Substitutions in an antibody Fv against a phage gp6-like head-tail connector protein

The target, phage gp6-like head-tail connector protein: MSVISMAQARAHLRDPDDDDDYLQLLIEAAEHSAVNYLNRLVYADAQSMADAVAAGMAGEQPMLSNAPFKSACLLILGHLYANREDVVTGTIATELPRGSQALLTPYRVGWGV

The starting Fv, with VH and VL each numbered sequentially: VH: QVQLQESGPGLVKPSETLSLTCTVSGFSVSSYNKHWVRQAPGKGLEWLGVIRSSGKPEYNTPFTSRLTISVDTSKNQFSLKLSSVTAADTAVYYCARELHQALDHWGQGTLVTVSS VL: EIVLTQSPDFQSVTPKEKVTITCRASQSVLRFLHWYQQKPDQSPKLLIKHASVLESGIPSRFSGSGSGTDFTLTINSLEAEDAATYYCQQSFYSPLTFGQGTKLEIK

Modelled complex:
């Protein structure tokens, strides 16, 4: 589930000439990286979270998307895009820009165990 | 337009170093991530490593001690050296270019046989 | 390391039939999953990138779908020239890994 729109992504990246398919791939990687750092699933709205909870798919501590989460996703996206010819396969999931960590840390769960 | 071509000796003795060169055209060798992939006869594809546009290499775990990938910008080439080879290193070796995470162009491949 | 498991390993097919090949990843690779075709004695050729995007010059009878762990390559009306081995490959985690391959033969 995507919480960053293509319009938001293009505005943040200053409307690059890459096609939407590649940019959408990077958006998904940015959101995934943020979710992994939080160690909890994030939902765009209350209905989608409620449906996931009812289906047993939401884990123990789901959360709704918020401005810090969206901002962190945009920072990660910008990092991935700026380094796209140097993106290290396998570090997309684990290597976060420092500003994004600061935005996500207050919402992180399970981190110390 | 975009082309990659492997070259090098087809026969290498055990314990020696396998050395291959990929000559590229249609793009600068200092651009894009560039990969080496091999395929043993009758087997699947095995990723060996990459050298990034920055010049930084990354190697698959089994090869970290034996594999070197490097770039020669003056010849528009990148190369592979695999030391201490055995019969298990007999394979077709491919060079390939990465665009947007996919290997969009491949060389024709060159068979290297490791034999006494 | 991400293991990609293809199914089936081998399939003998009749021209004009619909063919489906699956690739399952041991953990999510999002849409960083690509499909290659390798004809006998040839190098691999990129068919589909990012799970579902057809590479330029590839016939429209090829399509891909999936996300996360489960991916499918479909050949909607098989041609004789499609006899080849097909590989999936993920690029989300290092090292890059390939599936074991699916060999298609024409009856």
């Amino acid at each position: 589930m995507s919480v960053i729109s293509m319009a938001q992504a293009r505005a943040h990246l200053r409307d690059p000439d890459d096609d939407d398919d590649y940019l959408q791939l990077l958006i998904e990687a940015a959101e995934h990286s943020a979710v992994n750092y939080l160690n909890r699933l994030v939902y765009a709205d209350a209905q989608s979270m409620a449906d996931a909870v009812a289906a047993g798919m939401a884990g123990e501590q789901p959360m709704l998307s918020n401005a810090p989460f969206k901002s962190a996703c945009l920072l990660i996206l910008g990092h991935l895009y700026a380094n796209r010819e140097d993106v290290v396969t396998g570090t997309i999931a684990t290597e976060l820009p420092r500003g994004s960590q600061a935005l996500l840390t207050p919402y992180r769960v399970g981190w110390g165990v | 337009q975009v082309q990659l071509q492997e070259s090098g000796p087809g026969l290498v003795k055990p314990s020696e170093t396998l050395s291959l060169t990929c000559t590229v055209s249609g793009f600068s060798v200092s651009s894009y991530n560039k990969h080496w992939v091999r395929q043993a006869p009758g087997k699947g594809l095995e990723w060996l490593g990459v050298i990034r546009s920055s010049g930084k290499p990354e190697y698959n775990t089994p090869f970290t001690s034996r594999l070197t990938i490097s770039v020669d910008t003056s010849k528009n080439q990148f190369s592979l050296k695999l030391s201490s080879v055995t019969a298990a290193d007999t394979a077709v070796y491919y060079c390939a270019r990465e665009l947007h995470q996919a290997l969009d162009h491949w060389g024709q491949g060159t068979l290297v046989t490791v034999s006494s | 390391e991400i293991v990609l498991t293809q199914s089936p390993d081998f399939q003998s097919v009749t021209p004009k039939e619909k063919v489906t090949i699956t690739c399952r990843a041991s953990q999510s690779v999002l849409r960083f999953l690509h499909w290659y075709q390798q004809k006998p004695d040839q190098s691999p050729k990129l068919l589909i990138k990012h799970a579902s995007v057809l590479e330029s010059g590839i016939p429209s009878r090829f399509s891909g779908s999936g996300s996360g762990t489960d991916f499918t390559l479909t050949i909607n009306s098989l041609e004789a020239e499609d006899a080849a081995t097909y590989y999936c490959q993920q690029s989300f985690y290092s090292p890059l890994t390939f599936g074991q391959g699916t060999k298609l033969e024409i009856k």

All structures, and all judgements of whether binding rose, fell or held, were computed rather than measured.

Design 1. After VL Arg31Ile and VL Ser91Gly, the Fv was predicted to bind far more loosely. VL Arg31 had formed salt bridges with target Asp21 and Glu28 and lain against Leu25, whereas VL Ser91 had only grazed target Thr89. The variant could not be placed reliably, plausibly because isoleucine cannot pair with carboxylates. The starting Fv remained the template.

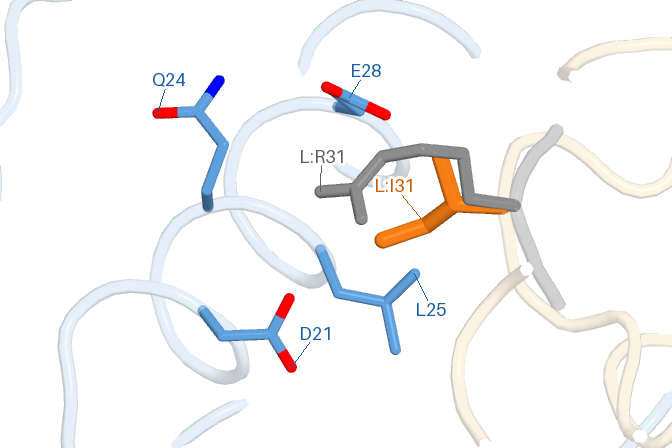
VL Arg31Ile overlaid on the template's pose, with the old side chain gray, the new one orange, and target Asp21, Gln24, Leu25 and Glu28 blue. In every panel, a dashed line is a polar contact in that particular model; the text counts only contacts that most of the models share.

Design 2. When VH Ser53Thr and VL Arg31Tyr were introduced into the template, predicted binding declined sharply. No dependable binding arrangement emerged. VH Ser53 had merely brushed target Glu85 and Asp86, so removal of the arginine's salt bridges seemed the likelier cause. Neither substitution was kept.

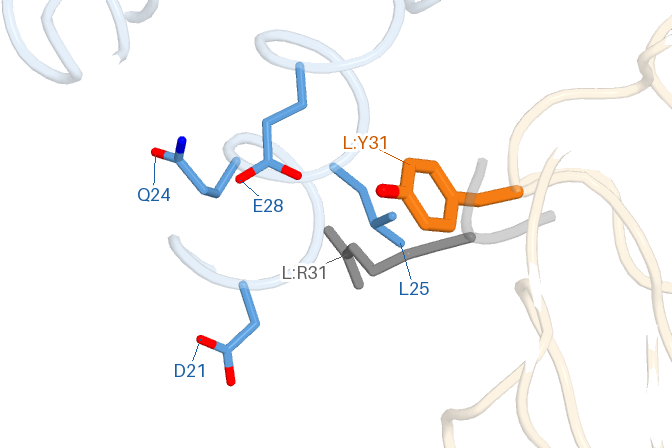
VL Arg31Tyr with target Asp21, Gln24, Leu25 and Glu28.

Design 3. The takeaway for VH Ser53Ala and VH Gln101Ala was that predicted binding improved. In CDR-H2, Ala53 settled against target Glu85, and their backbones formed a hydrogen bond. In CDR-H3, Ala101 gave up the glutamine's faint contacts with target Val87 and Thr89. A closer fit to this target loop may have helped, although neither substitution was tested alone. This design became the template.

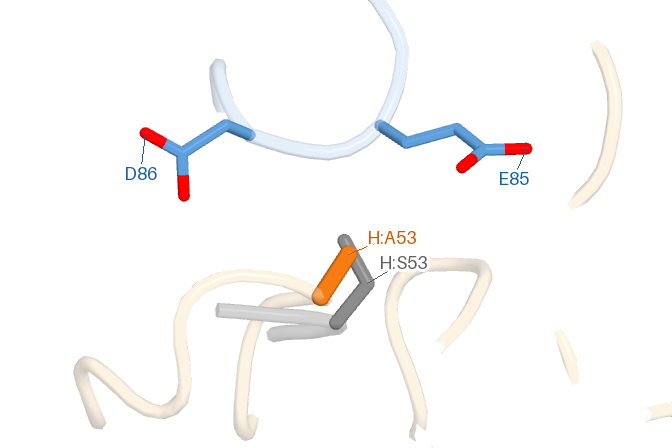
VH Ser53Ala with target Glu85 and Asp86.

Design 4. In the variant with VL Arg31Tyr and VL Ser91Leu, the modelled hold on the target was far weaker. The template's VL Arg31 had bridged target Asp21 and Glu28, and the VL Ser91 backbone had hydrogen-bonded to target Thr89. Again, a variant lacking the arginine had no reliable placement, and it was set aside.

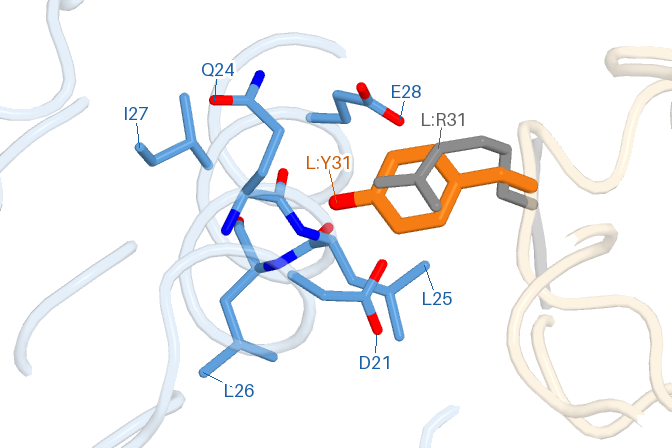
VL Arg31Tyr overlaid on the template's pose, with target Asp21, Gln24, Leu25 and Glu28.

Design 5. Next to the template, the variant with VH Tyr32Phe and VH Ser54Ala was predicted to bind about equally well. Either ring at VH position 32 only skimmed target Glu85. VH Ala54 lost the serine's hydrogen bonding to target Asp86, which therefore appeared dispensable. The template was retained.

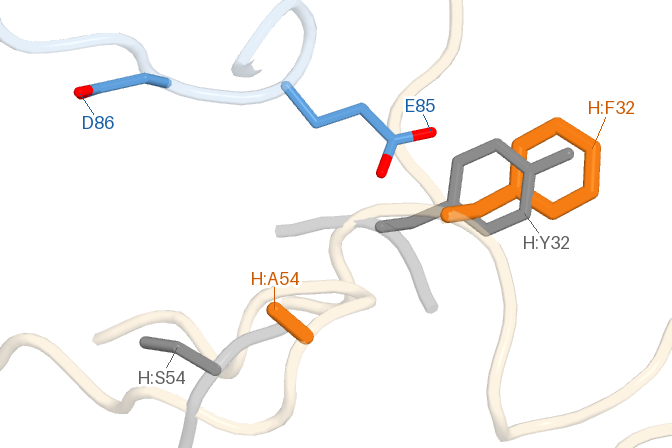
VH Ser54Ala and VH Tyr32Phe with target Glu85 and Asp86.

Design 6. After VH Ala53Asn and VL His50Met, the Fv was expected to bind more loosely. VH Asn53 exchanged the backbone pairing with target Glu85 for another hydrogen bond to that residue. VL Met50 still rested on target Asp21, Tyr22 and Leu25 but lacked the histidine's hydrogen bond to Asp21. The VL Arg31 bridge to target Asp21 and the VH Ser54 bond to target Asp86 also disappeared. The cost could not be assigned to either substitution, and both were dropped.

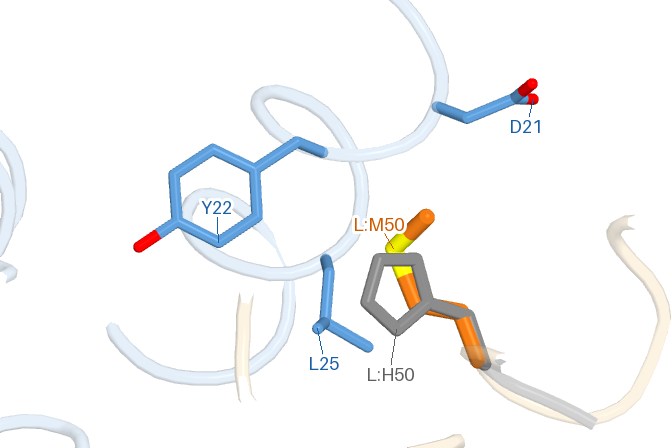
VL His50Met with target Asp21, Tyr22 and Leu25.

Design 7. When VL Phe92Ile and VL Ser94Asp were introduced, predicted binding declined. Phe92, in CDR-L3, had leaned on target Ala29 and His32 and shared a backbone hydrogen bond with target Gly90. The smaller, branched isoleucine met only target Ile92, while VL position 94 remained peripheral. Loss of the ring was a plausible cause. The template stood.

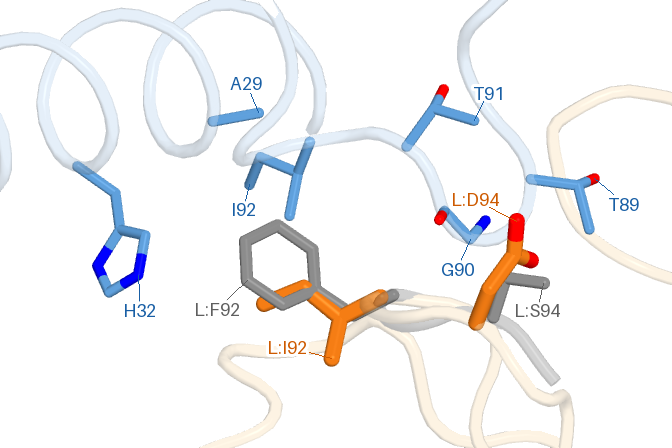
VL Phe92Ile and VL Ser94Asp with target Ala29, His32, Thr89, Gly90 and Ile92.

Design 8. For VL His50Trp and VL Tyr93Leu, the takeaway was that computed binding held about steady. VL Trp50 covered target Asp21, Tyr22 and Leu25 without the histidine's hydrogen bond, and VL position 93 stayed marginal. VL Arg31 lost its contacts with target Asp21 and Leu25, and VH Ala53 its backbone bond to target Glu85. The broad indole may have compensated, but the template was not replaced.

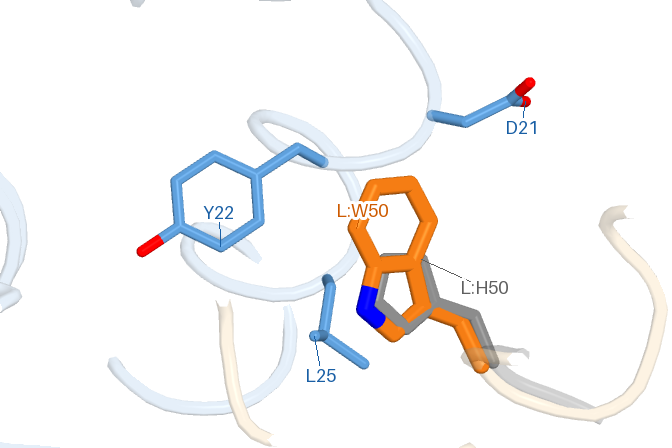
VL His50Trp with target Asp21, Tyr22 and Leu25.

Design 9. In the variant with VL Arg31Leu and VL Phe92Tyr, the predicted hold was much weaker. VL Leu31 touched target Glu28 but could form neither salt bridge, and VL His50 disengaged from target Asp21. VL Tyr92 kept the backbone bond to target Gly90 and added a hydrogen bond to target His32, leaving the missing charge as the more probable explanation. The pair was discarded.

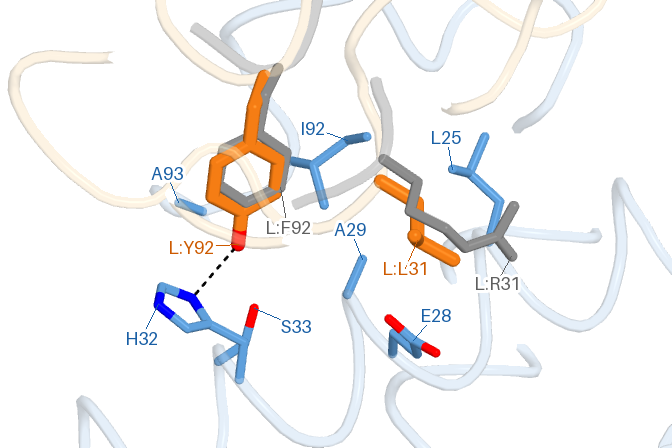
VL Phe92Tyr and VL Arg31Leu with target Leu25, Glu28, Ala29, His32 and Ile92.

Design 10. Compared with the template, the variant with VH Arg52Asn and VL Tyr93Gln was predicted to bind better. VH Asn52 gave up the arginine's packing against target Val88 but hydrogen-bonded to the side chain of target Asp86 as well as its backbone. VH Asn33 gained a bond to the backbone of target Arg84, while VL Gln93 scarcely reached the target. The short amide seemed to suit this loop, though its effect was not isolated. Both substitutions entered the template.

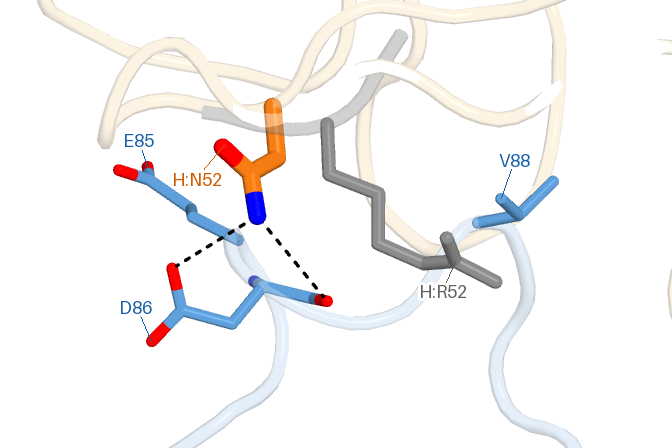
VH Arg52Asn with target Glu85, Asp86 and Val88.

Design 11. VL Leu30Asn with VL Leu96Gln was assessed computationally as a much poorer binder. VL Leu30 had packed against target Ala29 and His32, and VL Leu96 against target Val88. The asparagine made only glancing contact and the glutamine no lasting contact, suggesting that one or both sites needed a nonpolar side chain. The template kept its leucines.

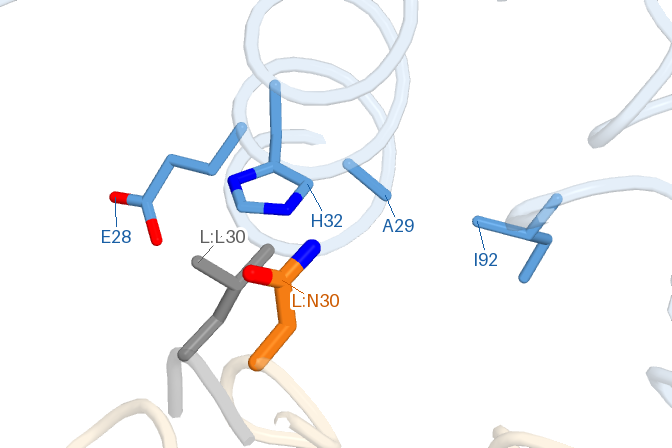
VL Leu30Asn with target Glu28, Ala29, His32 and Ile92.

Design 12. Next to the template, the variant with VH Tyr32His and VH Leu99Tyr was predicted to bind better. VH His32 only grazed target Glu85, where the tyrosine's backbone had made a hydrogen bond. VH Tyr99 just reached target Asp18, whereas the leucine had made no steady contact. These contacts did not explain the gain. The design became the template.

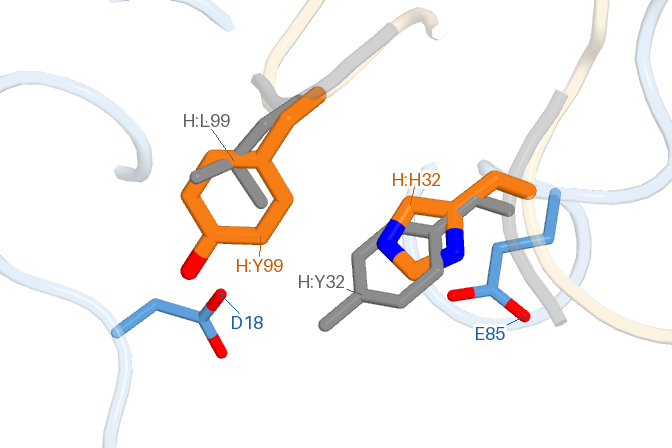
VH Tyr32His and VH Leu99Tyr with target Asp18 and Glu85.

Design 13. After VH Ser54Asp and VL Leu30Ile, the Fv was expected to bind more loosely. VH Asp54 replaced a hydrogen bond to target Asp86 with a nearby negative charge. VL Ile30 preserved the packing against target Ala29 and His32 and extended it to Glu28, so repulsion seemed the likelier cause. Neither substitution was adopted.

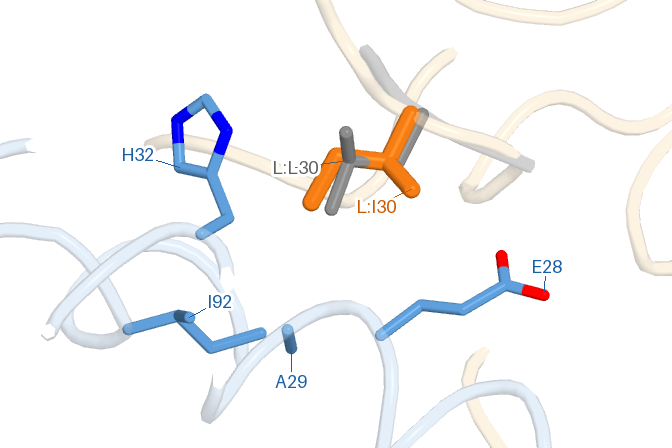
VL Leu30Ile with target Glu28, Ala29, His32 and Ile92.

Design 14. When VH Ser54Asn and VL Phe32His were introduced, modelled binding fell steeply. VH Asn54 still hydrogen-bonded to target Asp86. VL His32 kept the phenylalanine's contacts with target Leu25 and Gly90 but lost Ala29, so the smaller, more polar ring may have fitted this nonpolar patch poorly. The template was unchanged.

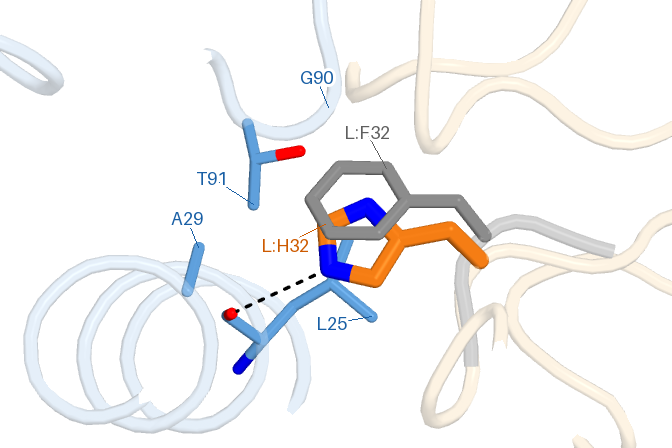
VL Phe32His with target Leu25, Ala29, Gly90 and Thr91.

Design 15. The takeaway for VL Leu30Ser and VL Arg31Phe was that predicted binding deteriorated greatly. The leucine's helix packing and the arginine's salt bridges were gone, and the Fv docked differently, with VL Ser30 hydrogen-bonded to target Ser71 and VL Phe31 against target Pro68 and Leu103. This suggested that CDR-L1 had anchored the original orientation. The template stayed in place.

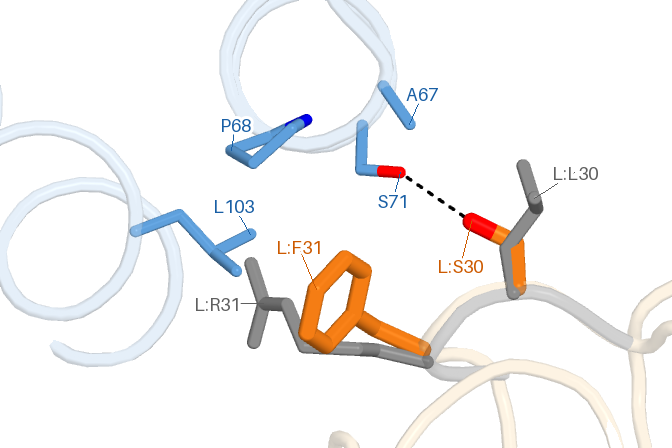
VL Arg31Phe and VL Leu30Ser with target Ala67, Pro68, Ser71 and Leu103, the template overlaid on the variant's pose.

Design 16. In the variant with VH His100Leu and VL Leu96Val, the computed hold was weaker. VH Leu100 still lay against target Tyr22 but lost the histidine's hydrogen bond and packing with target Asp18. VL Val96 met target Thr89 as the leucine had, which pointed tentatively to the lost polar contact. Neither substitution was carried forward.

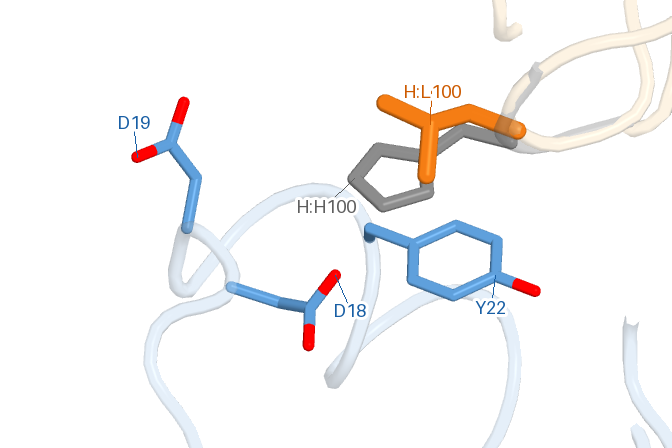
VH His100Leu with target Asp18, Asp19 and Tyr22.

Design 12 was the best overall, carrying VH Tyr32His, Arg52Asn, Ser53Ala, Leu99Tyr and Gln101Ala, together with VL Tyr93Gln. It was predicted to bind far better than the starting Fv, and its interface was modelled with moderate confidence.

The final sequence: VH: QVQLQESGPGLVKPSETLSLTCTVSGFSVSSHNKHWVRQAPGKGLEWLGVINASGKPEYNTPFTSRLTISVDTSKNQFSLKLSSVTAADTAVYYCAREYHAALDHWGQGTLVTVSS VL: EIVLTQSPDFQSVTPKEKVTITCRASQSVLRFLHWYQQKPDQSPKLLIKHASVLESGIPSRFSGSGSGTDFTLTINSLEAEDAATYYCQQSFQSPLTFGQGTKLEIK

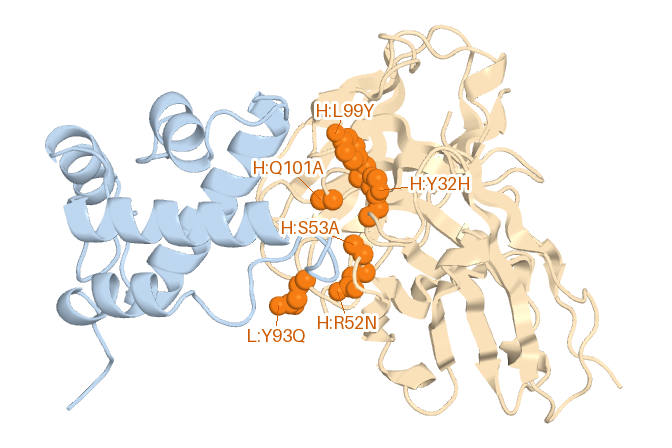
The final complex, with the target pale blue, the Fv pale orange and the side chains that differ from the start as orange spheres.

Because substitutions came in pairs, the preferences of single positions remained inferences. Along the target helix, the predictions favored arginine at VL position 31, facing target Asp21 and Glu28; every design that replaced it fared far worse. Around it they favored nonpolar packing by VL Leu30, Phe32 and Phe92, and a histidine or tryptophan ring at VL position 50.

At the target loops, they favored compact, uncharged VH Asn52, Ala53 and Ser54 beside target Glu85 and Asp86, hydrogen-bonding VH His100 at target Asp18, and nonpolar VL Leu96 near target Val88 and Thr89. They argued against removing the charge of VL Arg31, placing polar side chains at VL positions 30, 32 or 96, and bringing an acid close to target Asp86.